The target is a CobQ/CobB/MinD/ParA nucleotide binding domain-containing protein from unclassified Betaproteobacteria, and the binder is a nanobody; residues are numbered sequentially along each chain.

Target sequence: MIVTLYSTKGGCGKTTLALCLAAYWSRRRSTVLVDADPQASLELCDKQVLPVPIVRDTSEDIGKTVARLAKDYERVVVDTAGFKRKKNLDALTQADFVLIPCKPSPFDVREAVAAVGLVREIAESKERRRRPIHHGIVLTMAQRTAITAQIRQDLIATEMPILSAQIGQRVAFVETPLAGLPEEDSVAFLEVRLLAKEIRRRANG
Starting nanobody: QVQLQESGGGLVQPGGSLRLSCAASGTTRPLAVLGWYRQAPGKERELVASIFLLGPTDYAESVEGRFTISRDNVKNTLYLQMNSLKPEDTAMYYCRDVETKSWGQGTQVTVSS

Predicted starting complex, target first:
């Protein structure tokens, strides 16, 4: 199963979420994380606490790399660059599921809707040969606020693919590169678990 | 300080049903994430089911399709409906407020013929 994280905007927690999902799945599944971000922020991770294989590929051939890795790994997590490029399109074309992180702000919502539009265009392309690309928006850095609730309702009302899972604004996620996955008995861990299971279910359907 | 009190455990035959309840007190705010955990003799405590205030639920693979977690925010009470019980479900069941890391005292569930 290939899960590609995509956003048109930085600072939405995409890279941290890619790392959390890869680390979560690696506990029971052969898992690899593909670092396609030119900024290489995943090089800062402590391999003792996050023993996930990381393959760096920022080339135009990333689609071939992802497809090859999917033969050897049960889970391939792809952390894309934060803007539209040809290599991002290749990574999206290979995906079984595209995860679109979105902060609960009107500006970030506009960017997430644009990302959904791009995924739907690729799904209708000849390269996909009528294979669906499952996709969903996950609210990240969420707080229990009226604004967050209203944004969720607006996304539902406009028939956007908003996931039931959401990722709170939590210190445990900021610490993940050096401290690893949140503690199994924490809210942060249960959020990652819920998200990972929802992605699995939607990728099958 | 949140206080949690479980009830509804007991002895039941295989294929039977039980409903666990957990009353929460010491707070007026709805609890963000509630969970049921269980511990069998000689084993580690494990998550059985969780429920978020916004509605999402999650289950351990071993209980999915048989157990249903729910909550009543007016009564501030968590429930676990356990159907098609198996001997492997025998454990002490604990209610937890995940955010505050508070535990109840537990209620025993025993499934035997």
């Amino acid at each position: 199963m290939i899960v590609t994280l995509y956003s048109t905007k930085g600072g939405c927690g995409k890279t941290t979420l890619a790392l959390c999902l890869a680390a979560y799945w690696s506990r029971r599944r052969s898992t690899v994380l593909v670092d396609a971000d030119p900024q290489a922020s995943l090089e800062l991770c402590d391999k003792q606490v996050l023993p996930v294989p990381i393959v760096r590929d920022t080339s135009e051939d990333i689609g071939k790399t992802v497809a090859r890795l999917a033969k050897d790994y049960e889970r391939v997590v792809v952390d894309t660059a934060g803007f539209k490029r040809k290599k991002n399109l290749d990574a999206l074309t290979q995906a079984d599921f595209v995860l679109i992180p979105c902060k609960p702000s009107p500006f970030d919502v506009r960017e997430a809707v644009a990302a959904v539009g791009l995924v739907r265009e690729i799904a209708e392309s000849k390269e996909r040969r009528r294979r669906p690309i499952h996709h969903g928006i996950v609210l990240t850095m969420a707080q229990r606020t009226a604004i967050t609730a209203q944004i969720r309702q607006d996304l539902i009302a406009t028939e956007m693919p908003i996931l039931s899972a959401q990722i709170g604004q939590r210190v445990a996620f900021v610490e993940t590169p050096l401290a690893g996955l949140p503690e199994e008995d924490s809210v942060a861990f249960l959020e990652v678990r819920l998200l990972a299971k929802e992605i699995r279910r939607r990728a099958n359907g | 300080q949140v206080q949690l009190q479980e009830s509804g455990g007991g002895l039941v035959q295989p294929g039977g049903s039980l409903r666990l309840s957990c009353a929460a007190s010491g707070t007026t705010r709805p609890l963000a994430v509630l969970g049921w955990y269980r511990q069998a003799p000689g084993k580690e405590r494990e998550l059985v089911a969780s429920i978020f205030l916004l509605g999402p639920t999650d289950y351990a693979e071993s209980v999915e399709g048989r157990f249903t977690i729910s909550r009543d925010n007016v009564k501030n009470t968590l429930y676990l409906q356990m159907n098609s019980l198996k001997p492997e479900d025998t454990a002490m069941y604990y209610c937890r407020d995940v955010e505050t890391k508070s535990w109840g005292q537990g209620t025993q569930v025993t499934v035997s013929s």

Every structure, contact and outcome described here was computed from models and their interface scores; none was measured in an experiment.

The first variant carries D58G, in CDR2 of the nanobody, and is predicted to bind far worse than the starting design. D58 forms salt bridges with R193 and K197, two basic residues on a target helix, and also lies against K197. With G58 the model no longer places the interface with confidence, so its contacts cannot be read. Glycine has no side chain to offer a charge, and losing the acid between two basic residues probably accounts for much of the damage. D58 stays.

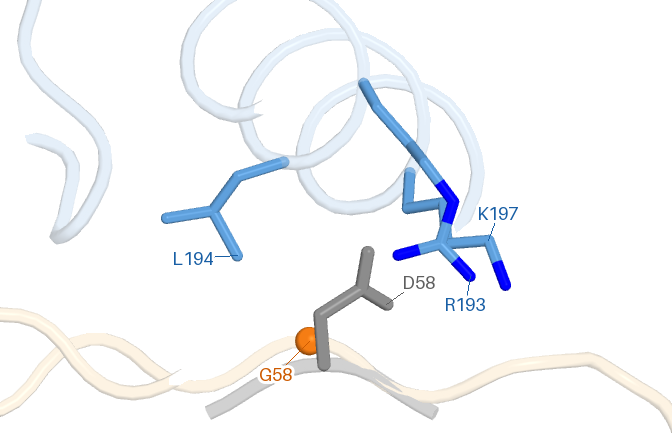
Close-up of D58G, with the old side chain in gray, the new one in orange and target residues R193, L194 and K197 in blue. Dashes in these pictures mark polar contacts in a single prediction; a bond that most other predictions lack is treated as absent in the text.

The next edit is A32Y, in CDR1. This variant is predicted to bind better than the starting design and becomes the running best. A32 makes a small contact with the target's loop residue R144. Y32 keeps that contact, reaches V187 as well and hydrogen-bonds to E191, both on the target. A likely reason is that tyrosine brings an aromatic surface and a polar hydroxyl where alanine has only a methyl group.

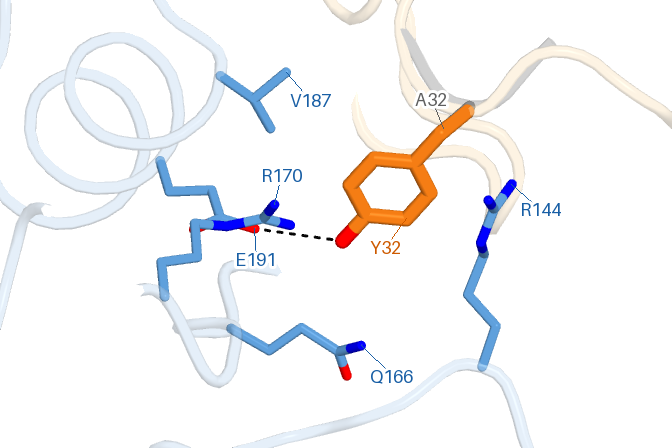
Close-up of A32Y, with target residues R144, Q166, R170, V187 and E191.

P56L, in CDR2, is tried on the background that now contains Y32. Predicted binding is far weaker, and the running best is unchanged. P56 sits against S164 and L194 of the target, and L56 touches the same two residues. The contacts therefore don't explain the size of the loss. Leucine is more flexible than proline, so a change in the loop's own preferences is possible, but the model doesn't show that directly.

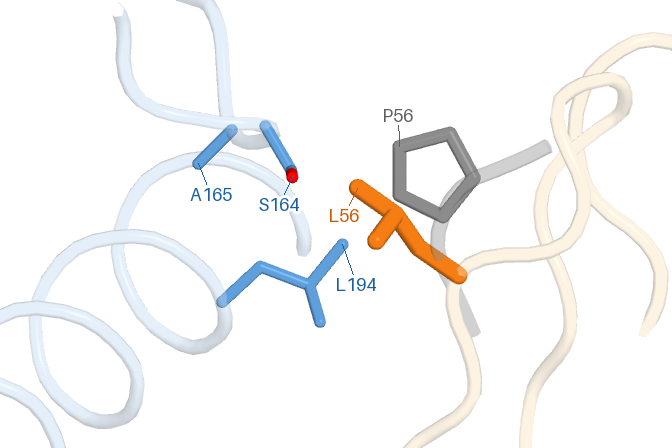
Close-up of P56L, with target residues S164, A165 and L194.

L53I is a conservative edit in CDR2, and its predicted binding is about the same as that of the running best, which is kept. Both L53 and I53 make only slight contact with R144 of the target. Elsewhere, the nanobody's E99 loses a salt bridge with R144, without a clear change in the overall prediction. Leucine and isoleucine are similar in size and both apolar, so a near tie is unsurprising where the side chain does so little.

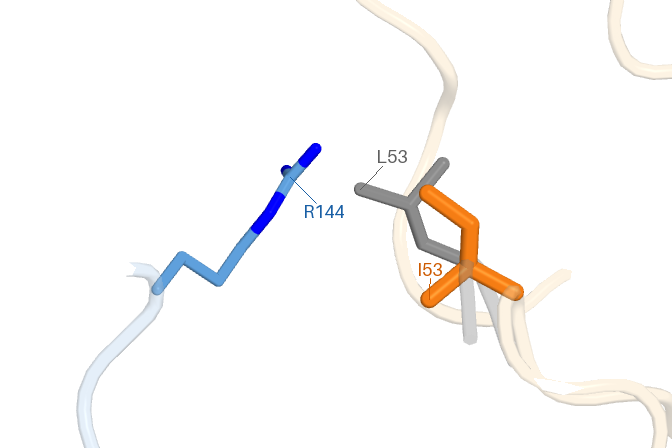
Close-up of L53I, with target residue R144.

Two edits come together in Y32D/T57Y, one in CDR1 and one in CDR2. The variant is predicted to bind far worse than the running best, so neither edit is carried forward. Y32 touches R144 and V187 and hydrogen-bonds to E191 on the target. D32 gains a salt bridge with R144 but gives up V187 and E191. At the other position, T57 and Y57 both make only marginal contact with L194. The new charge pair evidently does not rescue the variant, but the result cannot be divided between the two edits.

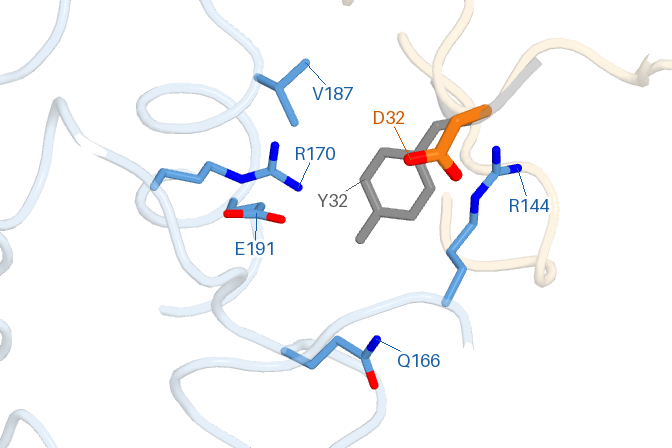
Close-up of Y32D from the Y32D/T57Y variant, with target residues R144, Q166, R170, V187 and E191.

F52W, in CDR2, gives a variant that is predicted to bind better, and it becomes the new running best. F52 rests against L190, E191 and L194 on the target helix. W52 holds all three and adds V187, while the neighboring L54 of the nanobody comes into contact with Q166. Tryptophan's larger aromatic surface probably suits this mostly apolar patch, since it covers more of it without giving up what phenylalanine already had.

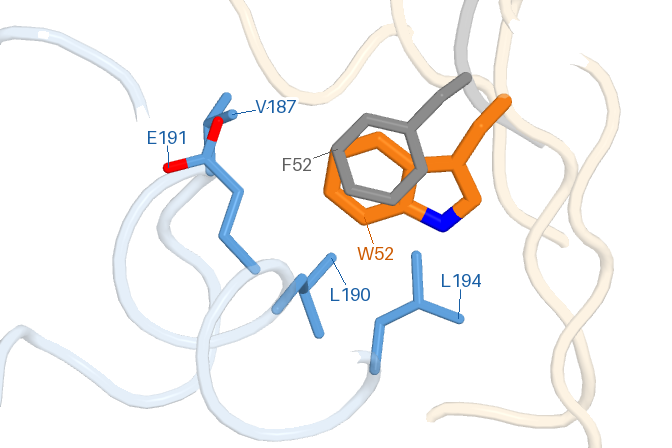
Close-up of F52W, with target residues V187, L190, E191 and L194.

P56L is tested again, this time beside W52. Predicted binding is far weaker once more, and P56 remains in the running best. Here P56 touches S164 and L194, whereas L56 keeps only S164. The contact between the nanobody's L54 and the target's Q166 also disappears. These losses fit the direction of the result, though they look modest for a drop this large. What the two tests share is the loss of proline, which may help hold the loop in shape.

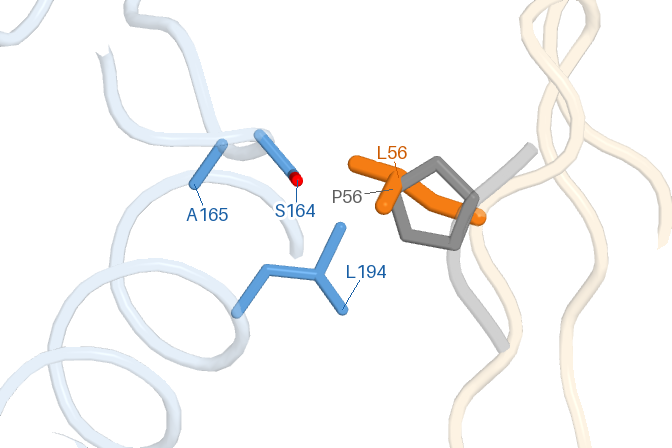
Close-up of P56L on the W52 background, with target residues S164, A165 and L194.

V33W places a much larger side chain in CDR1, and the variant is predicted to bind far worse than the running best, which stays as it is. V33 is a small apolar residue resting against V187 of the target. With W33 the model loses confidence in the arrangement, so no replacement contacts can be described. Tryptophan may simply be too bulky for the space valine occupies, although an unreliable model cannot confirm a clash.

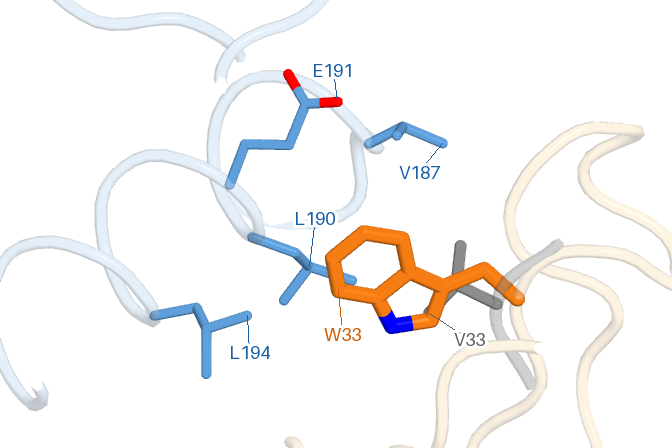
Close-up of V33W, with target residues V187, L190, E191 and L194.

The pair L53N/L54D changes two neighboring leucines in CDR2. This variant is predicted to bind better and becomes the running best, with both edits carried forward together. L53 has no steady contact with the target, while L54 touches Q166. In their place, the side chain of N53 hydrogen-bonds to the backbone of R144, and D54 forms a salt bridge with the same arginine. The nanobody's Y32 and W52 also gain contacts with R144, at the cost of P56's contact with L194 and E99's salt bridge with R144. Polar and acidic side chains plausibly suit a basic, exposed arginine better than two leucines do, but the separate shares of N53 and D54 are unknown.

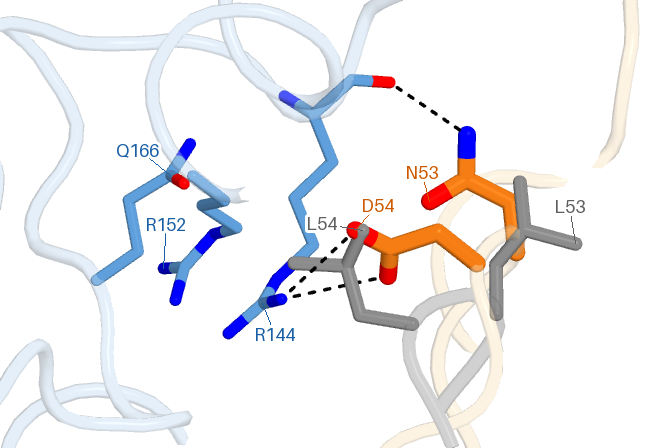
Close-up of L53N/L54D, with target residues R144, R152 and Q166.

D58E keeps the negative charge at position 58 of CDR2 but lengthens the side chain. Predicted binding is far weaker than for the running best, and D58 is retained. D58 pairs with both R193 and K197 of the target; E58 pairs only with R193, even though it touches R193, L194 and K197. Around it, Y32 and W52 of the nanobody lose contacts with R144, and L47 loses R193, while E99 gains a salt bridge with R144. The extra length of glutamate appears to fit this site poorly, so charge alone is not enough.

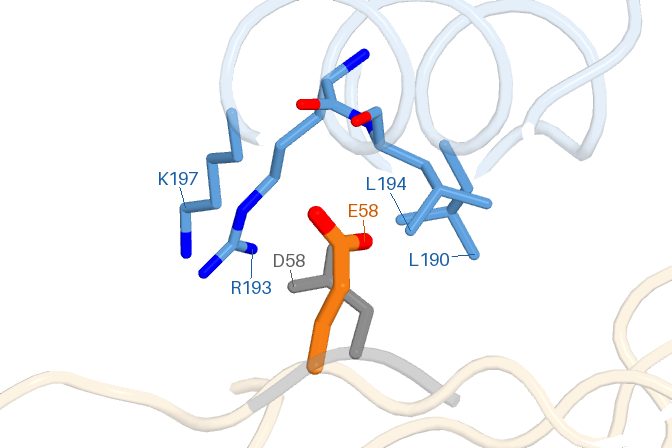
Close-up of D58E, with target residues L190, R193, L194 and K197.

D54L/Y59R combines two CDR2 edits, and the variant is predicted to bind worse than the running best, which does not change. D54 has its salt bridge with R144 of the target; L54 turns instead to R152 and Q166 and cannot form one. At position 59, both tyrosine and arginine hydrogen-bond through their own backbone to R193 and K197, so that contact survives the edit. Y32 exchanges its hydrogen bond to the R144 backbone for one to E191, and W52 no longer touches R144. The lost charge pair is a reasonable suspect, but adding a positive charge near R193 and K197 may also hurt, and the two effects are not separated.

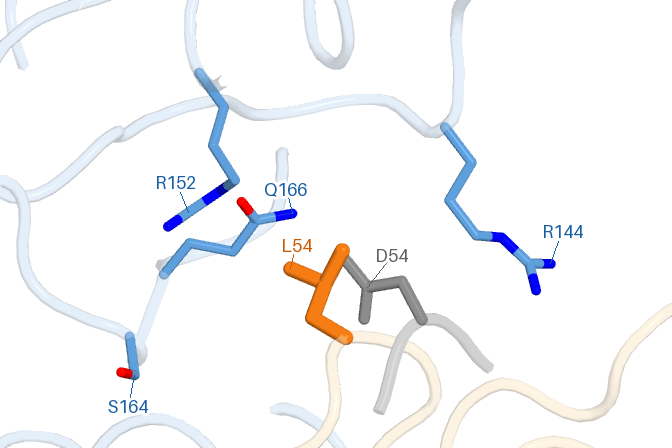
Close-up of D54L from the D54L/Y59R variant, with target residues R144, R152, S164 and Q166.

R96P, in CDR3, is predicted to bind far worse, and the running best keeps its arginine. R96 forms a salt bridge with D185 in a target loop and also hydrogen-bonds to that residue's backbone. P96 has no steady contact with the target. A few new interactions appear elsewhere, including one from the nanobody's Y37 to the backbone of E184, but W52 loses R144 and V187. Proline can supply neither the positive charge nor the side-chain hydrogen bond, which likely explains much of the loss.

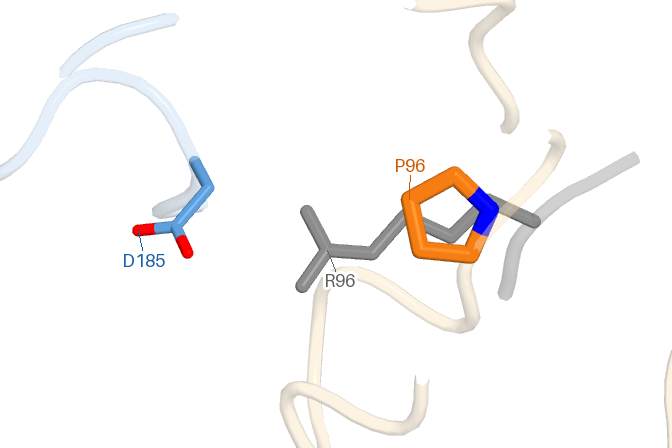
Close-up of R96P, with target residue D185.

Y32N returns to CDR1, and the variant is predicted to bind far worse than the running best, where Y32 remains. In this background Y32 lies against Q143, R144 and V187 of the target and hydrogen-bonds to Q143 and to the backbone of R144. N32 makes only slight contact with R144 and R170. The nanobody's N53 also loses its hydrogen bond to the R144 backbone. Asparagine is polar but small and not aromatic, so polarity by itself does not seem to replace tyrosine here.

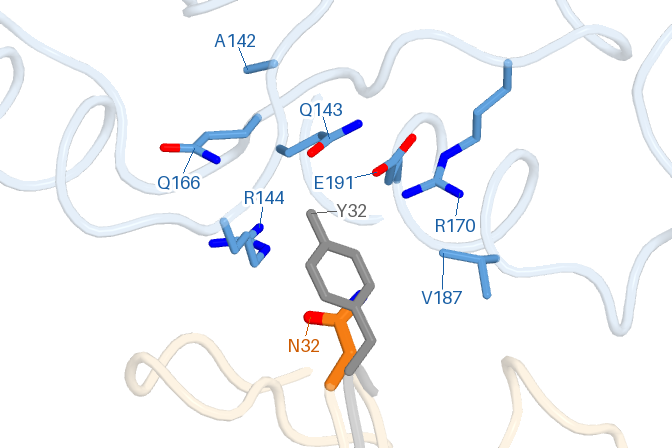
Close-up of Y32N, with target residues A142, Q143, R144, Q166, R170, V187 and E191.

Y32P tests the same position with a compact, rigid residue. Predicted binding is again far weaker, and Y32 is kept. All of the tyrosine's contacts with Q143, R144 and V187 vanish, and P32 has no steady contact with the target. As with asparagine, N53 loses its hydrogen bond to the backbone of R144. Proline lacks both the aromatic ring and the hydroxyl, a plausible reason for the loss.

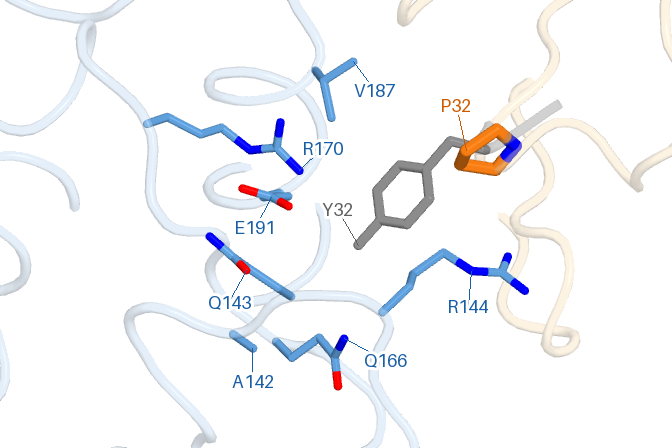
Close-up of Y32P, with target residues A142, Q143, R144, Q166, R170, V187 and E191.

T57L, in CDR2, is predicted to bind worse than the running best, so T57 stays. Neither T57 nor L57 does more than graze L194 of the target. The differences lie elsewhere: Y32 loses V187 and its hydrogen bond to the R144 backbone, and W52 loses R144, while E99 gains a salt bridge with R144. Position 57 therefore seems to act indirectly, and its own contacts do not say why leucine is less suitable.

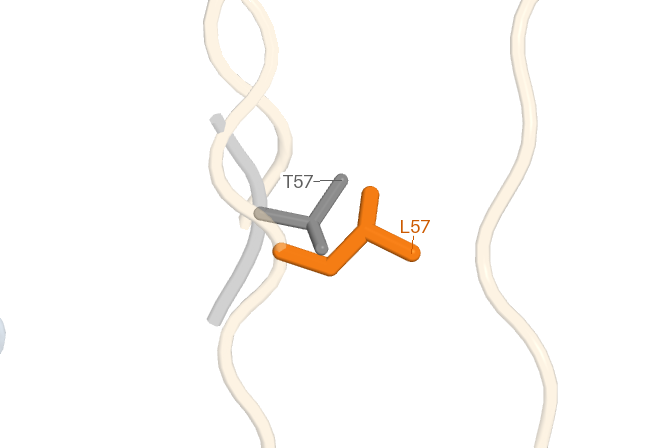
Close-up of T57L, where no target residue is close enough to be drawn.

The overall best is the variant that first carried L53N/L54D, built on A32Y and F52W. Its predicted binding is far stronger than that of the starting design, and its modelled interface is confident.

Final nanobody: QVQLQESGGGLVQPGGSLRLSCAASGTTRPLYVLGWYRQAPGKERELVASIWNDGPTDYAESVEGRFTISRDNVKNTLYLQMNSLKPEDTAMYYCRDVETKSWGQGTQVTVSS

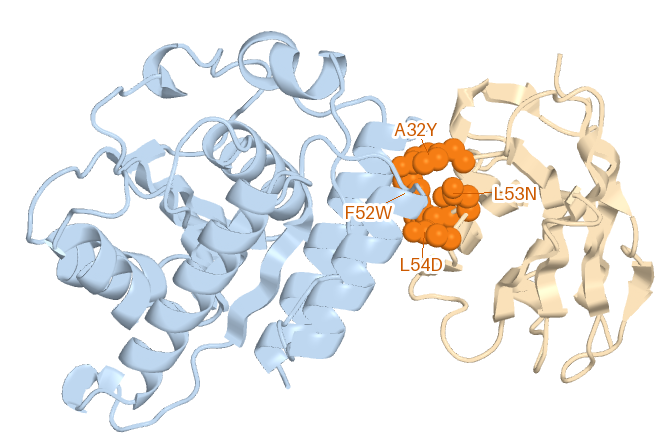
The whole final complex, with the target in pale blue, the nanobody in pale orange and the side chains that differ from the start as orange spheres.

The predictions favor a nanobody that meets this target with an aromatic center and well-placed charges around it. Position 52 favors a broad aromatic side chain, tryptophan over phenylalanine, against V187, L190, E191 and L194. Position 32 favors tyrosine, which combines an aromatic surface with hydrogen bonding near R144 and V187; alanine, asparagine and proline all fare worse there, and aspartate does too in a variant that also changes T57. Position 33 favors a small apolar residue such as valine over tryptophan.

The charges need the right shape as well as the right sign. Position 58 favors aspartate, which reaches both R193 and K197; glycine removes the charge, and glutamate keeps it but still loses heavily. Position 96 favors arginine opposite D185, with proline a poor substitute. Near R144, asparagine at 53 and aspartate at 54 are favored as a pair, though their individual value is unresolved. Keep the proline at 56, since leucine is predicted to be far worse in both backgrounds tried, and keep the threonine at 57, even though the contacts explain neither preference well. Above all, avoid counting a new salt bridge as a gain on its own: those formed by D32 and E99 with R144 appear in variants that are predicted to bind worse.